FlgN is a flagellar biosynthesis protein from Pseudomonas. The site considered here is mostly helical, with exposed leucines and valines bordered by charged and polar side chains.

Target sequence: MPNATLLDITRHDIDLSEQLLALIEQEFQALSERQLERLESLLDTKQILLKQLDQHAQQRTALLQAHGLQVDLQGLQAYASRQPDGEELLAASNQLAQLMEQCKIRNVRNGQIIQANRFVVGKLLNVLQGTSAPTLYNRRGSQTGGGYQRPLSSA

Starting minibinder, 63 residues: MIIFESEEDKKKEKERYKKIMEMYDLQNFFNNYLNGDDEDLDDISDEEFEEKAKRLKELLKSI

The two are predicted to dock like this:
Amino acid sequence: MPNATLLDITRHDIDLSEQLLALIEQEFQALSERQLERLESLLDTKQILLKQLDQHAQQRTALLQAHGLQVDLQGLQAYASRQPDGEELLAASNQLAQLMEQCKIRNVRNGQIIQANRFVVGKLLNVLQGTSAPTLYNRRGSQTGGGYQRPLSSA
Amino acid sequence: MIIFESEEDKKKEKERYKKIMEMYDLQNFFNNYLNGDDEDLDDISDEEFEEKAKRLKELLKSI
């Protein structure tokens, strides 16, 4: 009876994770080039991939729990030792873990672009605070009691 | 490991992306204003300028 084995699920997750990694690279390019419409489309696809991966993760957890095994590497190793495809399962699981780590690292890089941009935004806001709307000098006479400075100096 | 999100978490992620995109739009607006690249921006009202700057500050805090 052909049923989806844990190995089949893990190999499917490898494919999904490779798609996710490629999508995270496209996200990087879209962030770098400010392709805002593309970013929205990529988010929708990303959420579909993540949902499938989560469903499979829940299936793995349920399988290990149903066998009275720890939900961790030790439990997986114990399960694999009972299976004819156990060696392949462990190799695929390691490959999946490596792909997931790559996705995490690349996602952190994308987050770093956003964080770096927040620094740029902070600098921009400081400049704008000193530049005030065009009538700043018309209002400057009462802004400081002594040592009134041009728009940028109180910062 | 991937930690998956509820339908509420998916909604929050979409909102986060929209805020990032809005932040980029406001950055472009102010960069063009400061560089003088768009003469139409020379005519913006004090109110519009302050509203956009306030919104950019809000986005910076929320992202």

The binder meets the site mainly through its long helix 1 and its helix 3. All structures and binding effects here are computed, not measured. Each variant is built on the best design so far, called the reference, and compared with it. Changes are always in the binder.

## Variant 1: R16N+Y24L+N31Y

In helix 1, binder Y24 lies against target L31, R34, L36 and N117, while binder R16 and N31 only graze the site. In this variant, predicted recognition of the target is far poorer. No reliable pose emerges. Leucine may fill the tyrosine's space badly, but any of the three changes could be responsible.

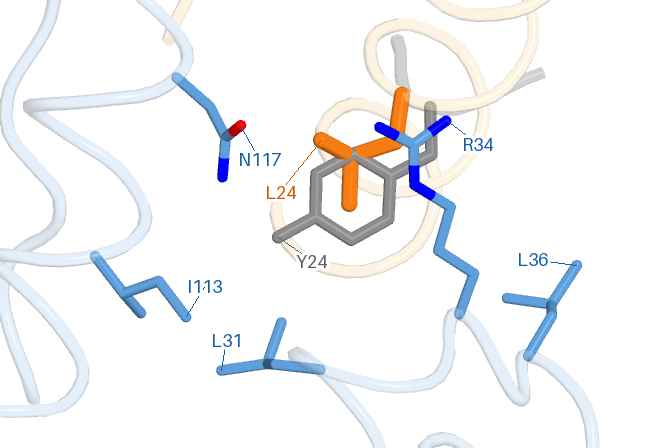
Y24L, with the old side chain gray, the new one orange, and target L31, R34, L36 and N117 blue. In every panel, a dashed line is a polar contact in that particular model; the text goes by what most predictions agree on, which may be fewer bonds.

## Variant 2: K10P+F30W

In helix 1, K10 touches target Q47, and F30 covers target L124 and L128. In simulations, this variant is predicted to bind far less favorably than the reference. Its placement is uncertain. Proline, lacking a backbone NH, may disrupt the helix, and tryptophan may be too bulky.

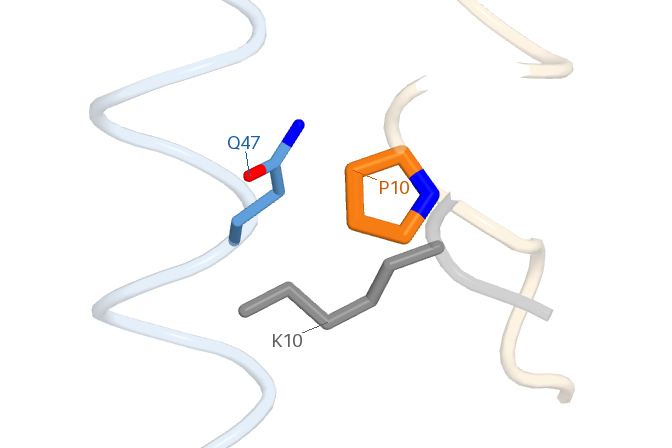
K10P beside target Q47.

## Variant 3: Y24W+N28P+N31D

Binder Y24 and N28 both contact target R34, the latter by a hydrogen bond, and binder N31 skims target L124. The modelled interaction loses much strength against the reference. No convincing complex forms, possibly because proline distorts helix 1 or tryptophan crowds the interface.

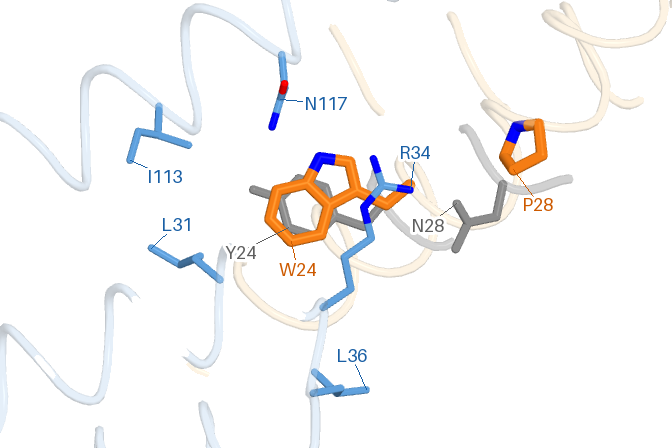
Y24W+N28P near target L31, R34, L36 and N117.

## Variant 4: I2W+F4V

In the binder's opening loop, I2 touches target M100, and F4 touches target L50 and L53. Under I2W+F4V, predicted binding is essentially unaffected. W2 reaches target L50 and M100, while V4 meets target D54, so gained and lost bulk may cancel. Neither change is kept.

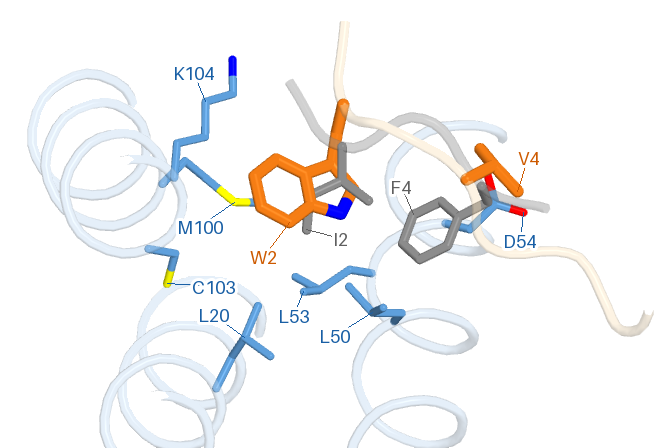
I2W+F4V near target L50, L53, D54 and M100.

## Variant 5: E13Q+D25F+F30L

Along helix 1, E13 contacts target L43, D25 grazes target L36, and F30 spans target L124 and L128. Should these changes be made, recognition is expected to deteriorate. Q13 and F25 find no lasting partner, and L30 retains only target L128, suggesting that packing is lost without adequate replacement.

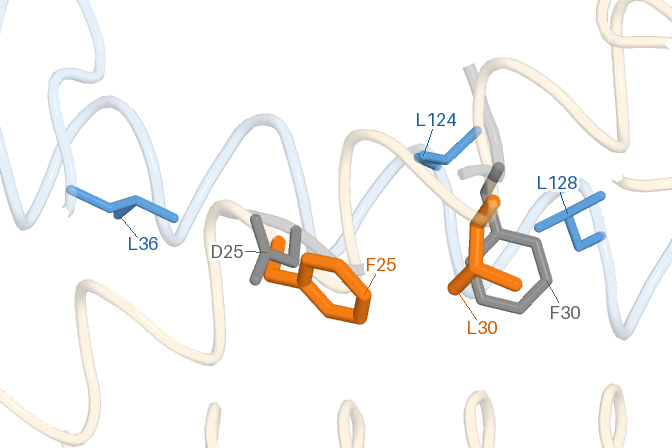
D25F+F30L near target L36, L124 and L128.

## Variant 6: M21F+N28D

In helix 1, M21 rests on target L36, and N28 hydrogen-bonds to target R34. In this variant, predicted recognition is better. The pose shifts: F21 contacts target L31, R34, L36 and L39, while binder D28 and D25 both form salt bridges to target R34. The ring plausibly suits the leucine patch and the acids the arginine, though their contributions cannot be separated. This becomes the reference.

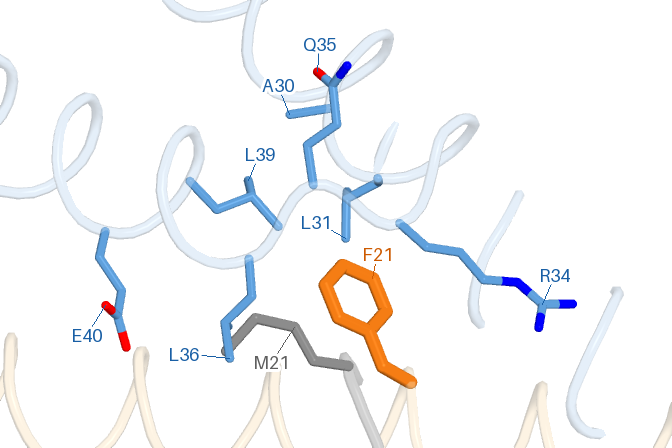
M21F among target L31, R34, L36 and L39.

## Variant 7: Y33S+S45Y

Y33, late in helix 1, lies against target L136 and R139; binder loop residue S45 has no steady partner. The modelled variant binds far less favorably than the reference. It has no dependable pose, perhaps because serine cannot replace the ring's packing, although S45Y may contribute.

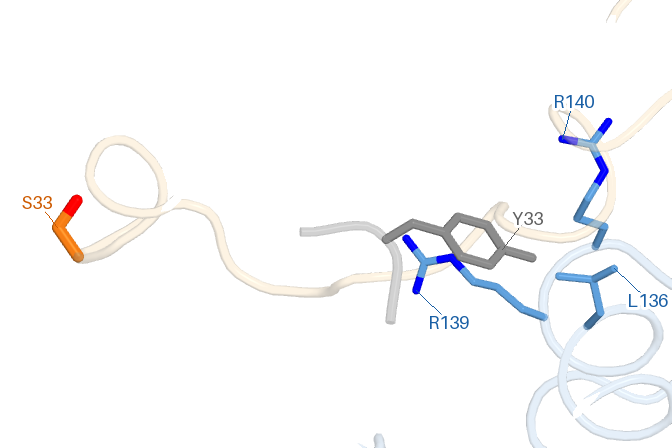
Y33S overlaid on the earlier pose, near target L136, R139 and R140.

## Variant 8: K14E+I44T

K14 in helix 1 touches target E40 and forms a salt bridge with target D44; binder loop residue I44 makes no lasting contact. The computed interaction loses a great deal of strength. E14 now puts negative charge beside target D44, while T44 stays unengaged. Repulsion is a likely explanation, though it is not tested alone.

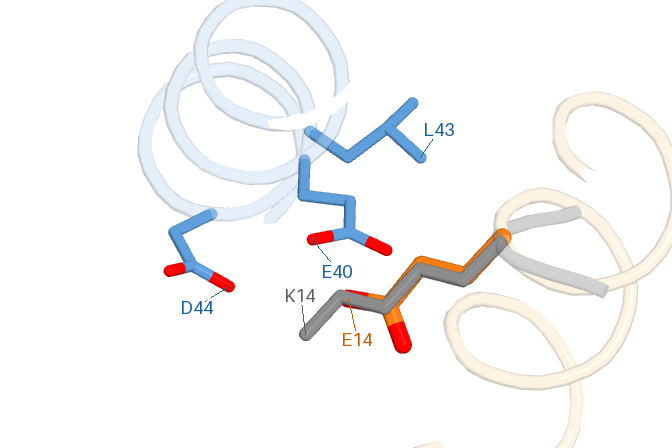
K14E beside target E40, L43 and D44.

## Variant 9: Q27L+A53P

Q27 in helix 1 hydrogen-bonds to target N117 and touches target V121 and L124; A53 in helix 3 brushes target L125. Under these changes, predicted binding is far worse. In a shifted pose, L27 meets target V120 and V121, and P53 meets target L128, which binder L34 releases. Proline may distort helix 3, and leucine cannot supply the side-chain hydrogen bond.

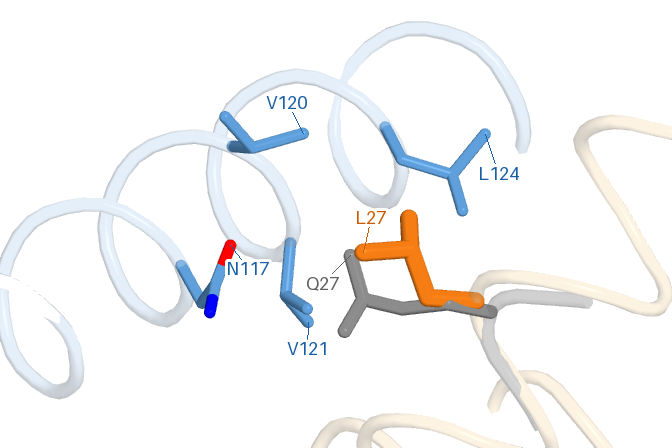
Q27L near target N117, V120, V121 and L124.

## Variant 10: F30L+A53E+I63D

Binder F30 covers target L124 and L128, A53 grazes target L125, and the terminal I63 leans on target R118. Should all three change, recognition is predicted to deteriorate sharply. No trustworthy pose results. Shrinking the ring and adding acids at packing positions may both be costly.

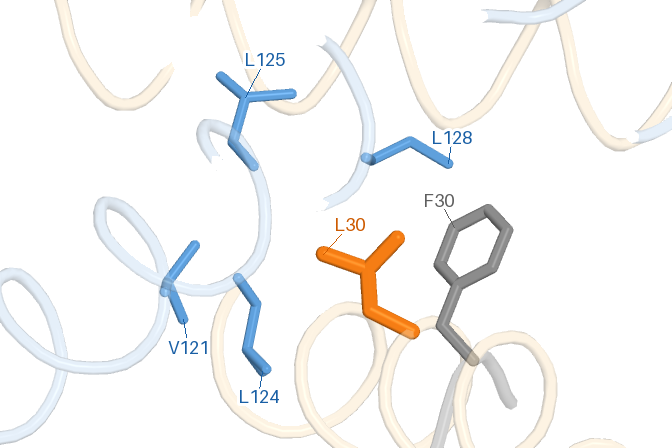
F30L near target V121, L124, L125 and L128.

## Variant 11: D42E+I63V

D42 in helix 2 forms a salt bridge with target R139, and I63 touches target R118. In this variant, predicted recognition is intact, at about the reference's level. The pose shifts, and E42 trades the bridge for a backbone hydrogen bond to target R140, perhaps an even exchange. V63 still touches target R118. The reference stays.

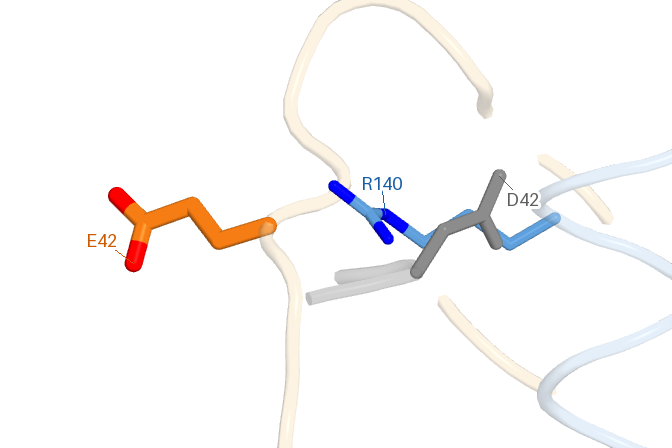
D42E near target R140, with the old binder overlaid on the new pose.

## Variant 12: A53K+I63V

A53 in helix 3 scarcely reaches target L125, while I63 rests on target R118. In simulations, this variant is predicted to bind more favorably than the reference. As the pose shifts, K53 lies along target L128 and hydrogen-bonds to the backbone of target L128 and T131. Binder K18 also gains a salt bridge to target E40. Since V63 keeps the same partner and appears in neutral variant 11, lysine's reach is the likelier explanation, though not an isolated one. Both changes carry forward.

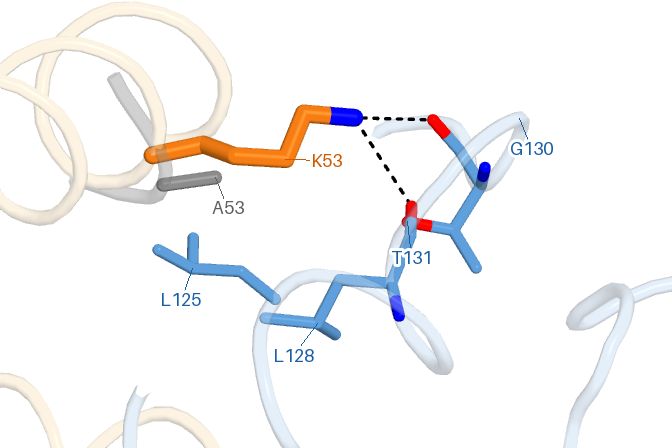
A53K near target L125, L128 and T131.

## Variant 13: Q27K+D43N

Binder Q27 hydrogen-bonds to target N117 beside target V121 and L124; D43 in helix 2 has no regular partner. The modelled interaction loses much strength against the reference. The binder cannot be placed reliably, so lysine may fit poorly among its present neighbors.

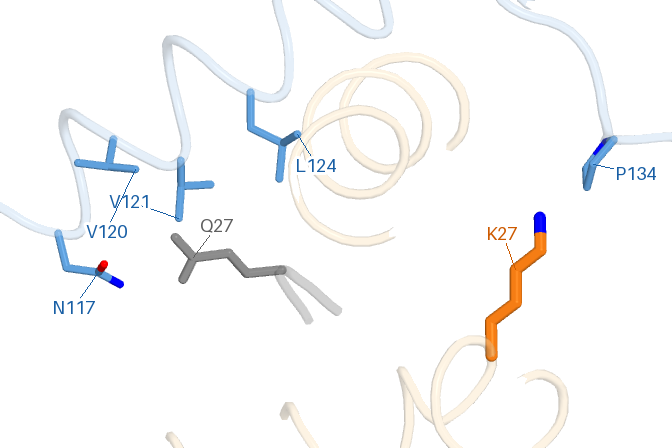
Q27K overlaid on the earlier pose, near target N117, V121 and L124.

## Variant 14: R16Y+D43N

R16 in helix 1 skims target I114 and Q115, and binder D43 is unengaged. Under R16Y+D43N, predicted binding is about the same. Y16 settles against target I114 and N43 remains free, which suggests that Q27K drives the loss in variant 13. Neither change is adopted here.

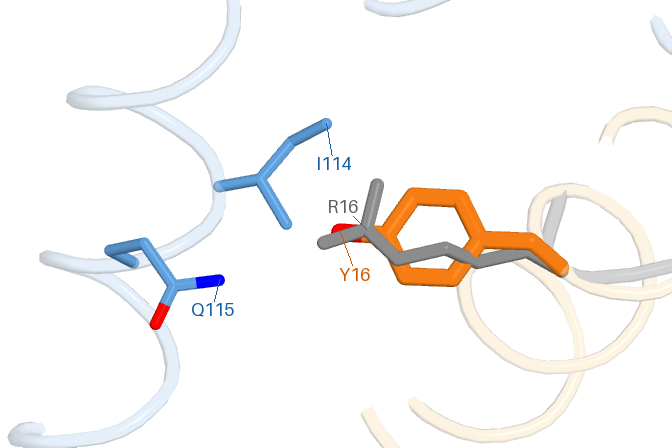
R16Y beside target I114 and Q115.

## Variant 15: Y24M+Q27K+D43N

Binder Y24 touches target R34 and N117. One helical turn along, Q27 hydrogen-bonds to target N117; binder D43 is free. Should these changes be made, recognition is expected to improve. M24 keeps both partners and adds a backbone hydrogen bond to target R34. K27 lies across target V120, V121 and L124, despite the like charge of target R34 nearby.

Only Y24M separates this from variant 13, so methionine makes the difference in this background, perhaps because its flexibility leaves room for lysine. A change can depend strongly on its neighbors. All three enter the reference.

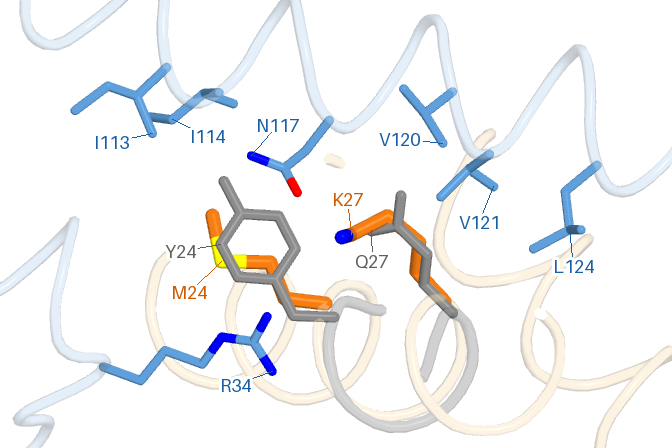
Y24M+Q27K near target R34, N117, V120, V121 and L124.

## Variant 16: Y33G+L34Y+N35Y

At the end of helix 1, Y33 contacts target L128, T131, P134 and R139. Binder L34 touches target V127 and L128, and binder N35 has no steady partner. In this variant, predicted recognition is far poorer. No clear pose emerges. Glycine removes a broad packing surface and may loosen the helix, while the tyrosines may crowd it.

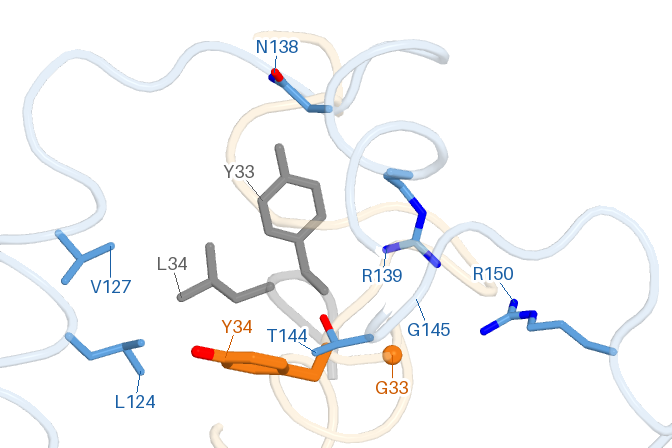
Y33G+L34Y overlaid on the earlier pose, near target L124, V127 and R139.

## Variant 17: M23A+F30I

In helix 1, M23 contacts target N117, R118 and V121, and F30 rests on target L128. The modelled variant binds far less favorably than the reference. A23 only grazes target V121, whereas I30 reaches target L124 and L128. Alanine may leave a gap, although losing the aromatic ring could also matter.

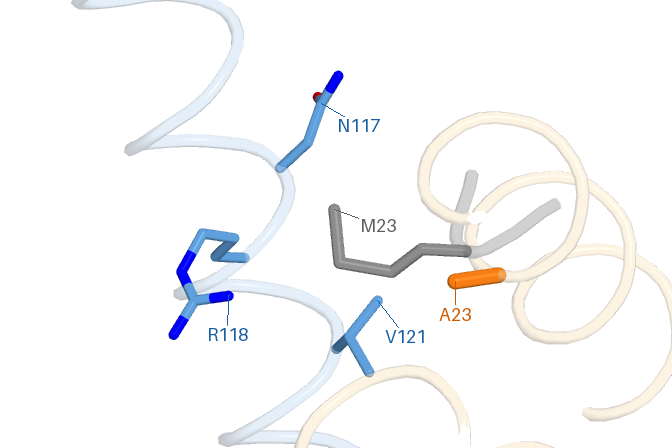
M23A near target N117, R118 and V121.

## Variant 18: F4Y+L41F

Binder loop residue F4 now lies against target L43 and Q47; L41 in helix 2 brushes target P134 and R139. The computed interaction loses much of its strength. No reliable arrangement is found, and the contacts do not explain so large an effect.

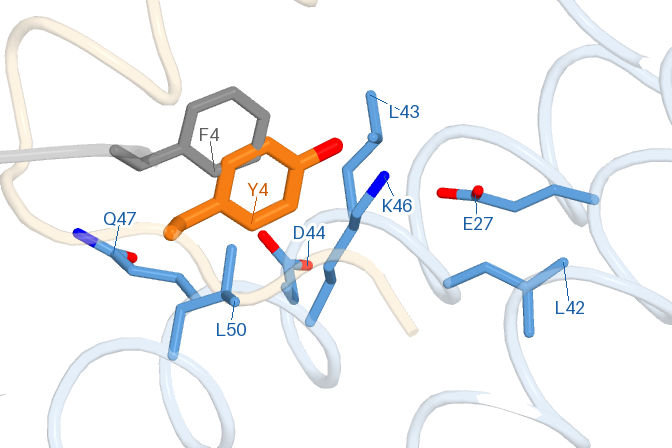
F4Y overlaid on the earlier pose, near target L43 and Q47.

## Variant 19: I3F+L56W

Binder loop residue I3 grazes target L50, while L56 in helix 3 sits against target V121 and L125. Under I3F+L56W, predicted binding is far worse. The pose is unresolved. Tryptophan may be too large between the helices, but I3F cannot be excluded.

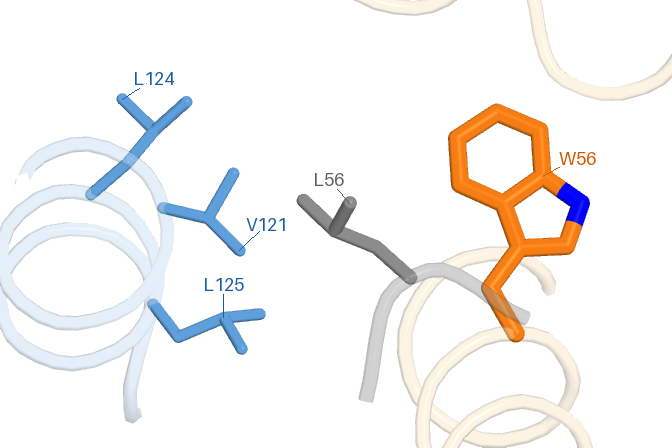
L56W overlaid on the earlier pose, near target V121, L124 and L125.

## The resulting design

The best design is variant 15, which carries M21F+Y24M+Q27K+N28D+D43N+A53K+I63V. It has a confidently modelled interface and is predicted to bind far better than the start.

Final sequence: MIIFESEEDKKKEKERYKKIFEMMDLKDFFNNYLNGDDEDLDNISDEEFEEKKKRLKELLKSV

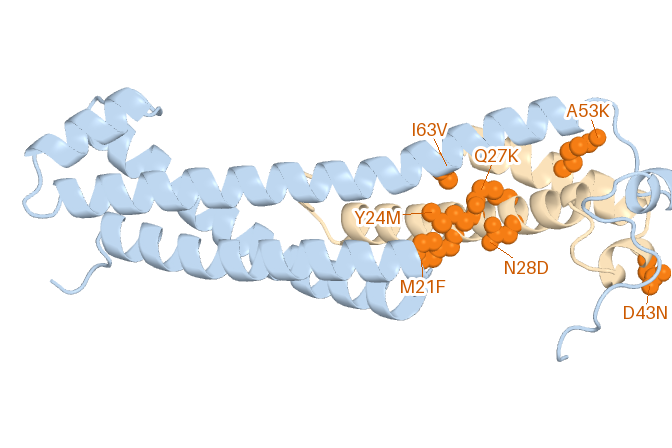
The final complex, with the target pale blue, the binder pale orange, and side chains that differ from the start as orange spheres.

## What FlgN wants from a binder

The predictions favor covering two hydrophobic patches. Target L31, L36 and L39 take aromatic rings, supplied by binder Y17 and F21. The target face bearing V121, L124, L125 and L128 takes binder M23, F30, Y33, L34, L56 and L60, along with the hydrocarbon stem of K27, which is favored only alongside flexible M24.

Around these patches, the predictions favor complementary charge: binder lysines at 10, 14 and 18 facing target E40 and D44, and aspartates at 25 and 28 facing target R34. At binder position 53, a long hydrogen-bond donor can reach the target backbone.

Designs are predicted to fare worse with prolines in the binder's helices, an acid at 14, small residues at 23 or 33, replacements for F30, or extra bulk at 56. Each caution is an inference from changes made in combination.